The target is an avidin family protein from Alphaproteobacteria.

Target sequence: MILKRFACSLSLLALPFGAGAQSLAPQTTWVNDHAKLVIQSVDGGGQLAGTYTNYDAGFGCAGRPFPVTGWIDGDLISFTVHRTDPANCTIIQAWTGFVRDGQLLVEYLAAATEGGRSGPIKGTDRYRQQ

Starting nanobody, numbered sequentially along its chain: QVQLVESGGGLVQAGGSLRLSCAASGFTISGYNAHWYRQAPGKEREWVAAIQNDGSSTHYADSVKGRFTISRDNAKNTVYLQMNSLKPEDTAVYYCNVRKSFFDLFKDSYWGQGTQVTVSS

In silico complex, binder last:
């Protein structure tokens, strides 16, 4: 057993093999069939920094990482991304949700402009740790 | 009966070429953006390429840029991946995926079953 100064408690060392910790920790990557969220850091107030990449061809920004702004508090998360390329995409999207059973479950609202259409869009996303 | 079926995979020497096809049946692919993904043994699936529903834009992962070309023929209801200058690290099962526009009410997403590509040294 590592003492209390391993702030990474025994719980991280006792993680089920193959299932991972499934926690919103710095230097973790969360993926689904169309997107990747990288959490690079979380400061003392819970403010996160990282990147979000969407691979959907629909907006012309596919495969390009954008900065994330948001907060993490334990298993809770909310984050916002401004994806923009003046000729190809303009979307502001915010997610709010939590980790349960090793999956990041979020609902989102987005405001987007594509081909002269503008409007609010809502949906859900599910991510697993990479 | 909605299906995507990939074909054209196989064994090829490093430096060689392959052309993958993804044929849709049971629906019209022209309303969908299309994507190729790949998954090597023991690794997570990774995105490879994307093409807009009308073919007007294409996008590539850095690892394949300049070597792979995604294209589509909507009249044939098919998406293609031309893979040139193949390397052993391109060895994977390749999956085709199609998704509707972000604004569509039903965000349909369909996946093929995959085709194996093996690149030998």
């Amino acid at each position: 057993m590592i003492l209390k100064r391993f702030a990474c408690s025994l719980s991280l060392l006792a993680l089920p093999f193959g299932a991972g910790a499934q926690s919103l920790a710095p230097q973790t990557t969360w993926v689904n069939d169309h997107a990747k969220l990288v959490i690079q850091s979380v400061d003392g107030g819970g403010q996160l920094a990282g990147t979000y990449t969407n691979y959907d061809a629909g907006f012309g920004c596919a495969g390009r990482p954008f900065p994330v702004t948001g907060w993490i508090d334990g298993d809770l998360i909310s984050f916002t991304v401004h994806r923009t390329d003046p000729a190809n995409c303009t979307i502001i999207q915010a997610w709010t949700g939590f980790v349960r059973d090793g999956q990041l479950l979020v609902e989102y609202l987005a405001a987007a402009t594509e081909g002269g259409r503008s409007g609010p869009i809502k949906g859900t996303d599910r991510y697993r740790q990479q | 009966q909605v299906q995507l079926v990939e074909s054209g995979g196989g064994l090829v020497q490093a430096g060689g070429s392959l052309r993958l096809s993804c044929a849709a049946s049971g629906f019209t692919i022209s309303g969908y953006n299309a994507h190729w993904y790949r998954q090597a043994p023991g690794k997570e699936r990774e995105w490879v390429a994307a093409i807009q529903n009308d073919g007007s834009s294409t996008h590539y992962a850095d690892s394949v840029k300049g070597r792979f070309t995604i294209s589509r023929d909507n009249a044939k209801n098919t998406v293609y991946l031309q893979m040139n200058s193949l390397k052993p690290e391109d060895t994977a099962v390749y999956y085709c995926n199609v998704r509707k526009s972000f604004f569509d009410l039903f965000k349909d997403s369909y996946w093929g079953q995959g085709t194996q590509v093996t690149v030998s040294s």

All structures and binding outcomes here are computer predictions, not laboratory measurements.

Q: The binder's Arg99, in CDR3, forms a salt bridge with target Asp56 and leans on His34. What does R99D do?

A: Computed binding goes down sharply, and the nanobody can no longer be placed reliably. The likely cause is that attraction to Asp56 turns into repulsion. The starting design remains the parent sequence.

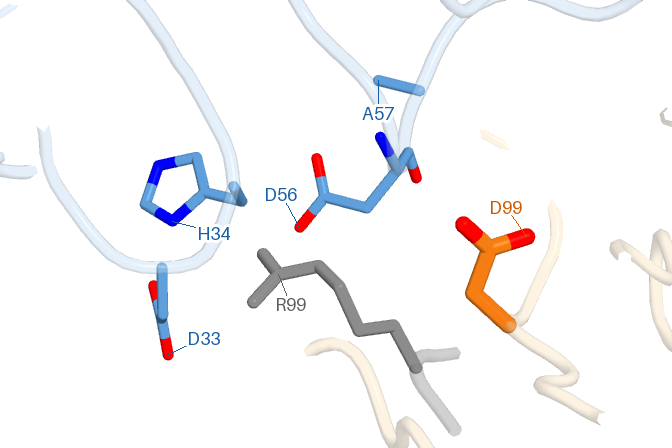
R99D near target His34 and Asp56, with the old side chain gray, the new one orange and target residues blue. These views use one predicted model apiece and draw its polar contacts as dashes; some don't hold up in repeat predictions, and the text doesn't count them.

Q: Binder Ser57, in CDR2, grazes target Ala57, while CDR3's Phe102 lies against target Phe59, Ile91, Tyr108, Ala110 and Ile121. How does S57P/F102W fare?

A: It ranks worse, and its binding position is uncertain. Tryptophan may crowd this hydrophobic patch, or proline may strain CDR2, but the round cannot separate the two.

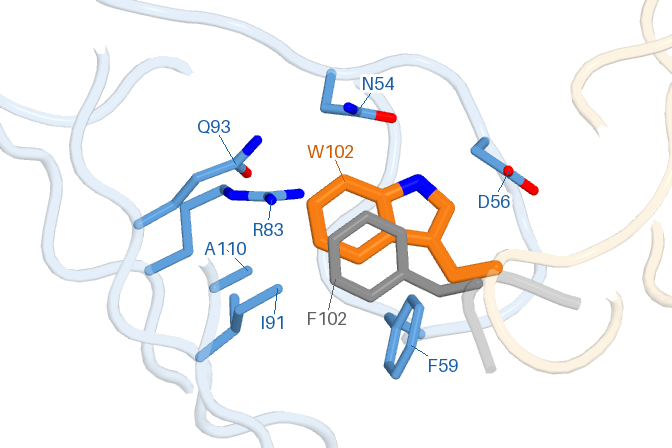
F102W among target Phe59, Ile91 and Ala110.

Q: The binder's Gln52, in CDR2, brushes target Ala57 and Gly58. What happens with Q52K/F102M, which also replaces the ring on the hydrophobic patch?

A: The pair is computed to be favorable and enters the parent sequence. Lys52 adds a faint contact with target Glu114, and Met102 keeps Phe59, Ile91 and Ile121. A positive charge near the glutamate or a more flexible chain on the patch could each help, so neither mutation gets sole credit.

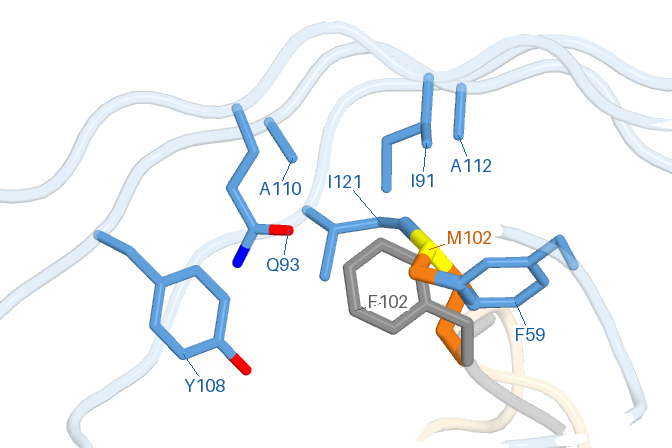
F102M beside target Phe59, Ile91 and Ile121.

Q: Binder Ile51 only skims target Ala57, and binder Ser101 hydrogen-bonds to target Glu114. What comes of I51T/S101F?

A: Computed binding stays about level, and the parent sequence stands. Thr51 remains marginal, while Phe101 exchanges the hydrogen bond for contact with target Phe59 and Ile121, possibly an even trade.

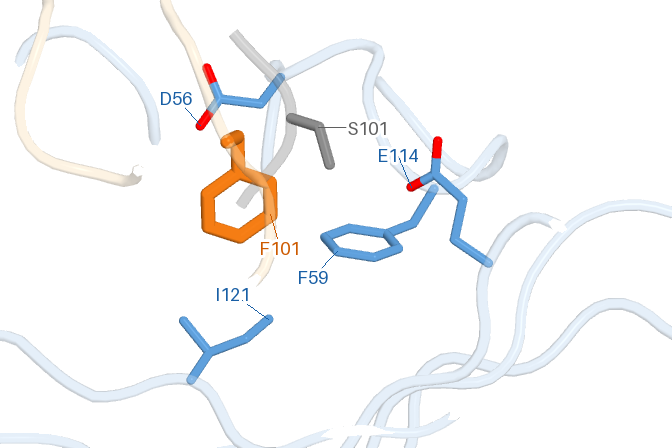
S101F near target Phe59, Glu114 and Ile121.

Q: His35, in the binder's CDR1, hydrogen-bonds to the backbone of target Tyr55 and Ala57 and rests against Asp56. What is the effect of H35I?

A: It is a large predicted loss, with no dependable binding position. Isoleucine's side chain cannot form hydrogen bonds, which probably makes it a poor partner for this polar stretch.

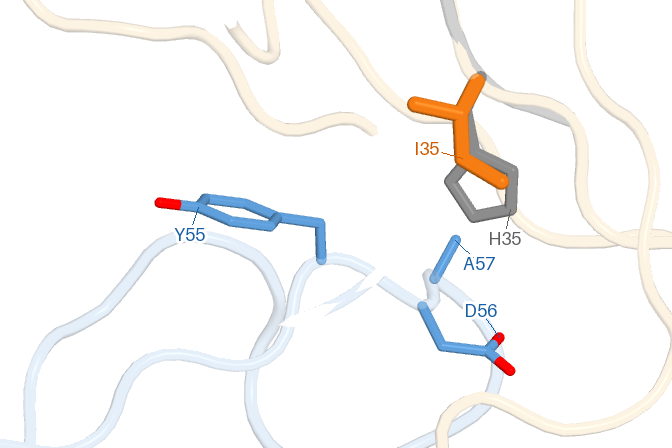
H35I laid onto the earlier design's pose, beside target Tyr55, Asp56 and Ala57.

Q: Binder Met102 touches target Phe59, Ile91 and Ile121, and CDR3's Lys107 hydrogen-bonds to target Tyr108. How does M102I/K107R compare?

A: It ranks about the same and is not kept. Ile102 retains Phe59 and Ile121, while Arg107 only brushes Tyr108. Isoleucine seems acceptable on the patch, although the two mutations could mask each other.

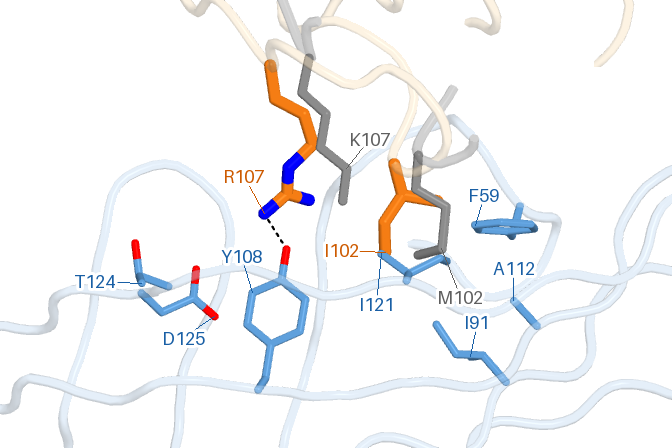
M102I/K107R near target Phe59, Tyr108 and Ile121.

Q: What if R99W puts a large aromatic in place of the binder arginine that meets target His34 and Asp56?

A: The mutation is computed to be strongly unfavorable. Trp99 touches both residues but cannot form the salt bridge, and binder His35 loses its bond to the target's Ala57 backbone. New packing by binder His59 and Phe103 does not compensate. Together with R99D, this suggests that the positive charge matters.

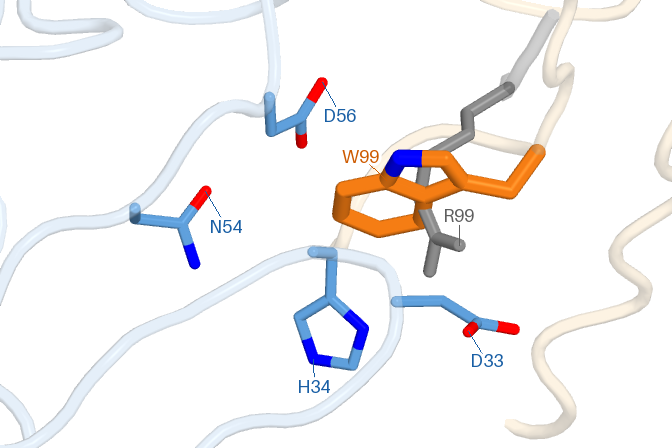
R99W beside target His34 and Asp56.

Q: Binder Ser101 offers its hydroxyl to target Glu114. What does S101T change?

A: There is essentially no predicted gain or loss, so serine stays. Thr101 makes no lasting contact with the target, which implies that the hydrogen bond contributes little.

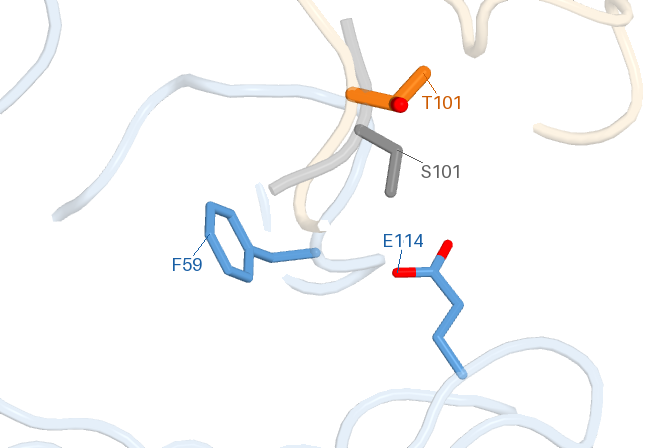
S101T near target Phe59 and Glu114.

Q: Next to Met102 on the hydrophobic patch, binder Phe103 covers target Ala112, Glu114, Arg117, Gly119 and Ile121. How does M102F/F103Q do?

A: Computed binding goes down. The nanobody shifts, with Phe102 meeting target Phe59, Glu114 and Ile121 and Gln103 only grazing Glu114. Losing the broad ring at 103 is a plausible cause, but this round also undoes F102M.

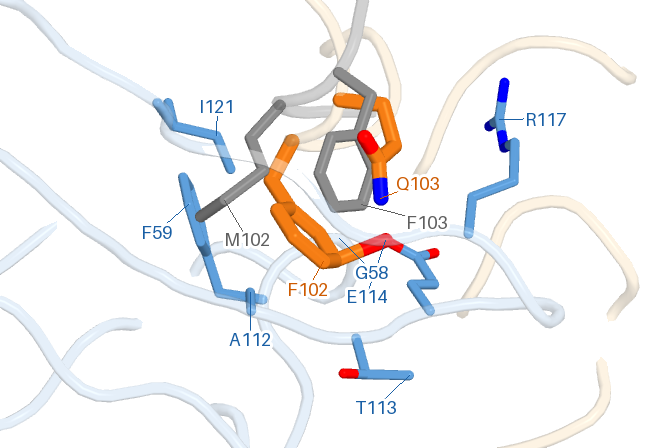
M102F/F103Q near target Phe59, Glu114 and Ile121.

Q: The binder's His59, in CDR2, sits against target Ala62. What follows from H59I?

A: The variant ranks far worse. Ile59 still touches Ala62, but the nanobody moves, and its Asn33, His35 and Ala50 lose their contacts with target Ala57. Binder Phe106 newly reaches target Tyr108, to little avail. A branched side chain may seat less well on this loop than a flat ring.

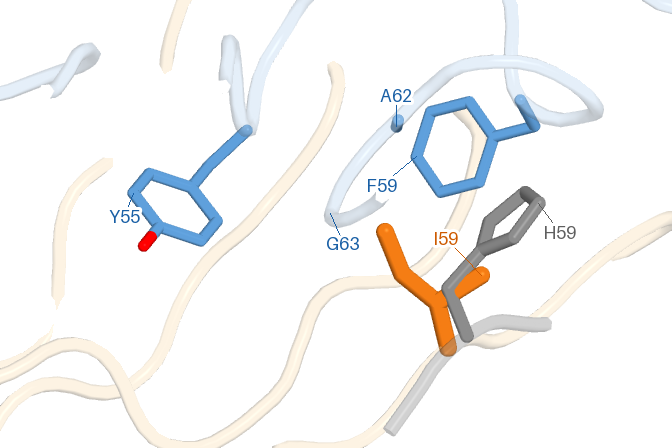
H59I near target Tyr55, Ala62 and Gly63.

Q: Binder Phe103 spans the target surface from Ala112 and Glu114 to Ile121. What does F103W alone do?

A: Computed binding goes up substantially, and Trp103 joins the parent sequence. It keeps the phenylalanine's partners, adds target Phe59 and Ser118, and hydrogen-bonds to Glu114. A wider ring carrying an NH donor appears to suit this partly nonpolar, partly charged surface. Elsewhere, binder Met102 reaches Tyr108 and Arg99 bonds to His34, though His35 gives up its bond to Tyr55.

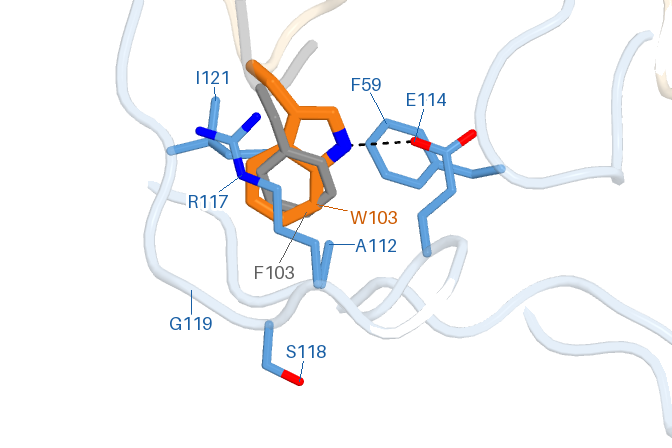
F103W among target Phe59, Glu114, Arg117 and Ile121.

Q: Binder Lys107 now hydrogen-bonds to the backbone of target Lys122. How does K107R perform by itself?

A: It is a predicted loss. Arg107 forms a salt bridge with target Asp56 instead, and binder Met102 loses Ile91 and Tyr108. The redirected side chain may pull CDR3 partly off the hydrophobic patch. The neutral result alongside M102I came from a different parent sequence, where this bridge did not appear.

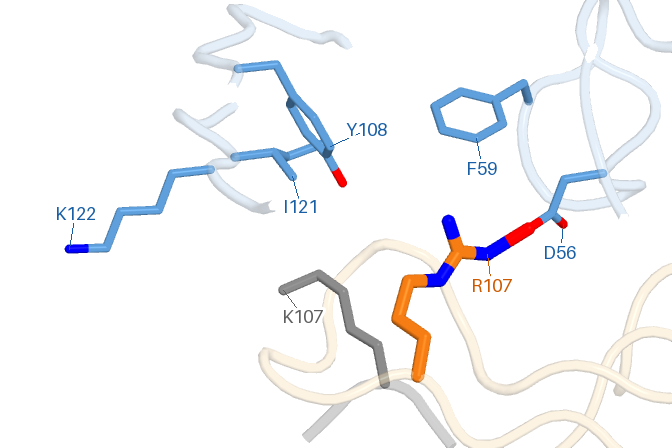
K107R near target Asp56, Tyr108 and Lys122.

Q: Binder His35 lies against target Asp56 and bonds to the Ala57 backbone. What is the result of H35R?

A: It ranks better and is carried into the parent sequence. Arg35 hydrogen-bonds to the backbone of target Asp33 and lies along His34 and Tyr55. Binder Lys52 settles against target Gly58 and binder Ser57 bonds to the Ala57 backbone, while binder Asn33, Trp47 and Ala50 lose some packing. Unlike isoleucine, arginine preserves hydrogen bonding, and its reach and charge probably suit this acidic region.

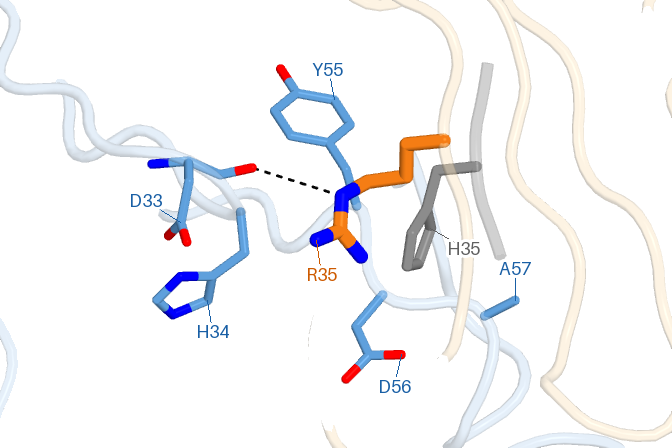
H35R beside target Asp33, His34 and Tyr55.

Q: With Arg35 in place, binder Arg99 forms its salt bridge with target Asp33 and still touches His34. What does R99D do in this setting?

A: It is again computed to be strongly unfavorable. Asp99 sits close to target Asp56, like charge against like, and binder Ser57 and Lys107 lose their bonds to the target backbone. Despite new contacts from binder Trp47 and Trp111, the neighboring arginine apparently cannot offset the charge reversal.

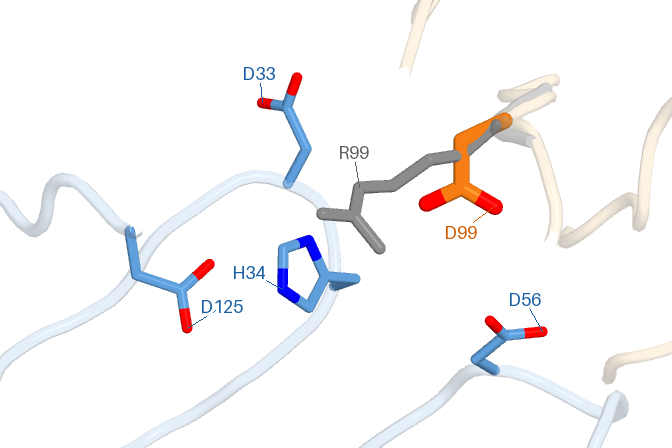
R99D near target Asp33, His34 and Asp56.

Q: Leu105, in the binder's CDR3, has no persistent contact with the target. What happens with L105S?

A: Computed binding goes down. Ser105 makes no steady contact either, so the contacts do not explain the result. Leucine might help shape the loop.

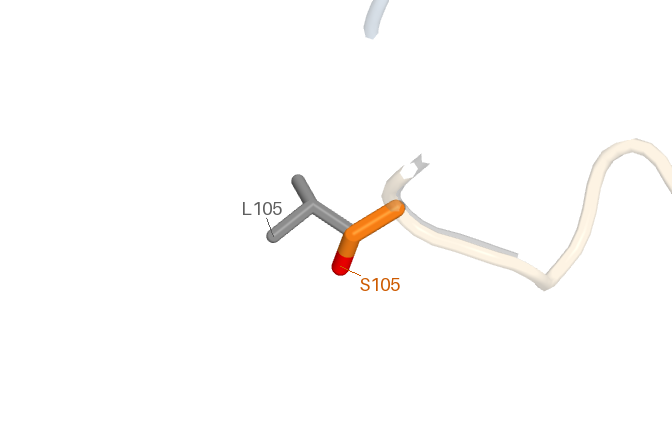
L105S, with no target residue close enough to be drawn.

Q: Binder Lys107 still bonds to the target's Lys122 backbone. How does K107R fare now that the parent sequence carries Arg35?

A: This time the predicted loss is large. Arg107 again pairs with target Asp56, and binder Met102 again loses Tyr108. The repetition suggests that this salt bridge comes at the expense of CDR3's fit.

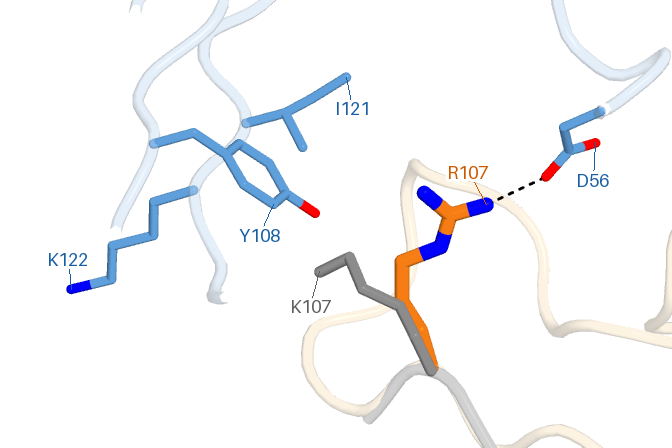
K107R near target Asp56, Ile121 and Lys122.

Q: Binder His59 now lies across target Ala57, Gly60 and Ala62. What does H59Y bring?

A: It ranks level with the parent sequence, so histidine stays. Tyr59 touches the same residues. Binder Arg99 gains a salt bridge with target Asp56, while binder Ser57 loses its bond to the target backbone. Set beside H59I, this suggests that the loop accepts a flat ring more readily than a branched chain.

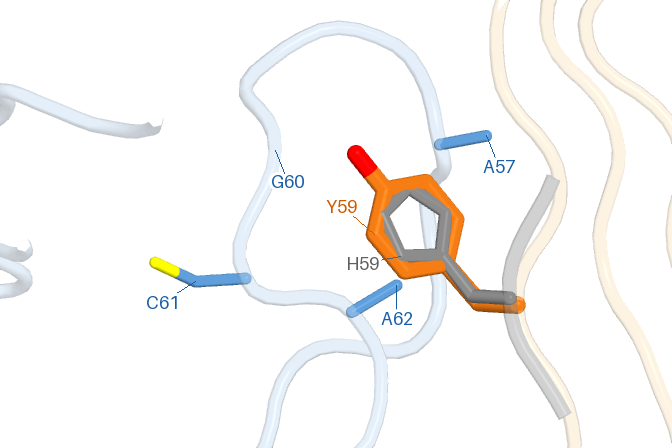
H59Y against target Ala57, Gly60 and Ala62.

The best design overall carries H35R/Q52K/F102M/F103W. It ranks far better than the starting nanobody, and its interface is predicted with confidence.

Final sequence: QVQLVESGGGLVQAGGSLRLSCAASGFTISGYNARWYRQAPGKEREWVAAIKNDGSSTHYADSVKGRFTISRDNAKNTVYLQMNSLKPEDTAVYYCNVRKSMWDLFKDSYWGQGTQVTVSS

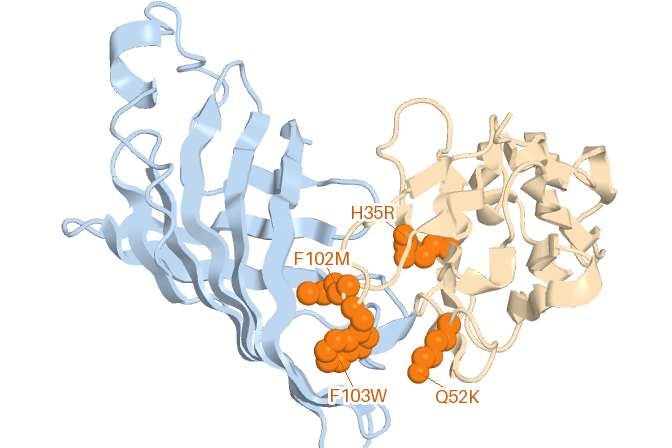
The final complex, with the target pale blue, the binder pale orange and side chains that differ from the start as orange spheres.

The predictions favor a binder that serves two kinds of surface on this target. The region around target Asp33, His34 and Asp56 prefers positively charged hydrogen-bond donors, supplied by arginines at binder positions 35 and 99. The surface around target Phe59 and Ile121 prefers hydrophobic cover, with tryptophan at binder 103, which also bonds to Glu114, and a medium-sized nonpolar residue such as methionine at 102.

In support, the predictions favor a flat ring at binder 59, lysine at 107 to reach the target backbone, and leucine at 105. Lys52 pairs with target Glu114 in the final model, although its contribution was never isolated, and binder position 101 appears tolerant.

They disfavor an acid or a bulky aromatic at binder 99, isoleucine at 35 or 59, serine at 105, and an arginine at 107 whose new salt bridge accompanies lost hydrophobic packing.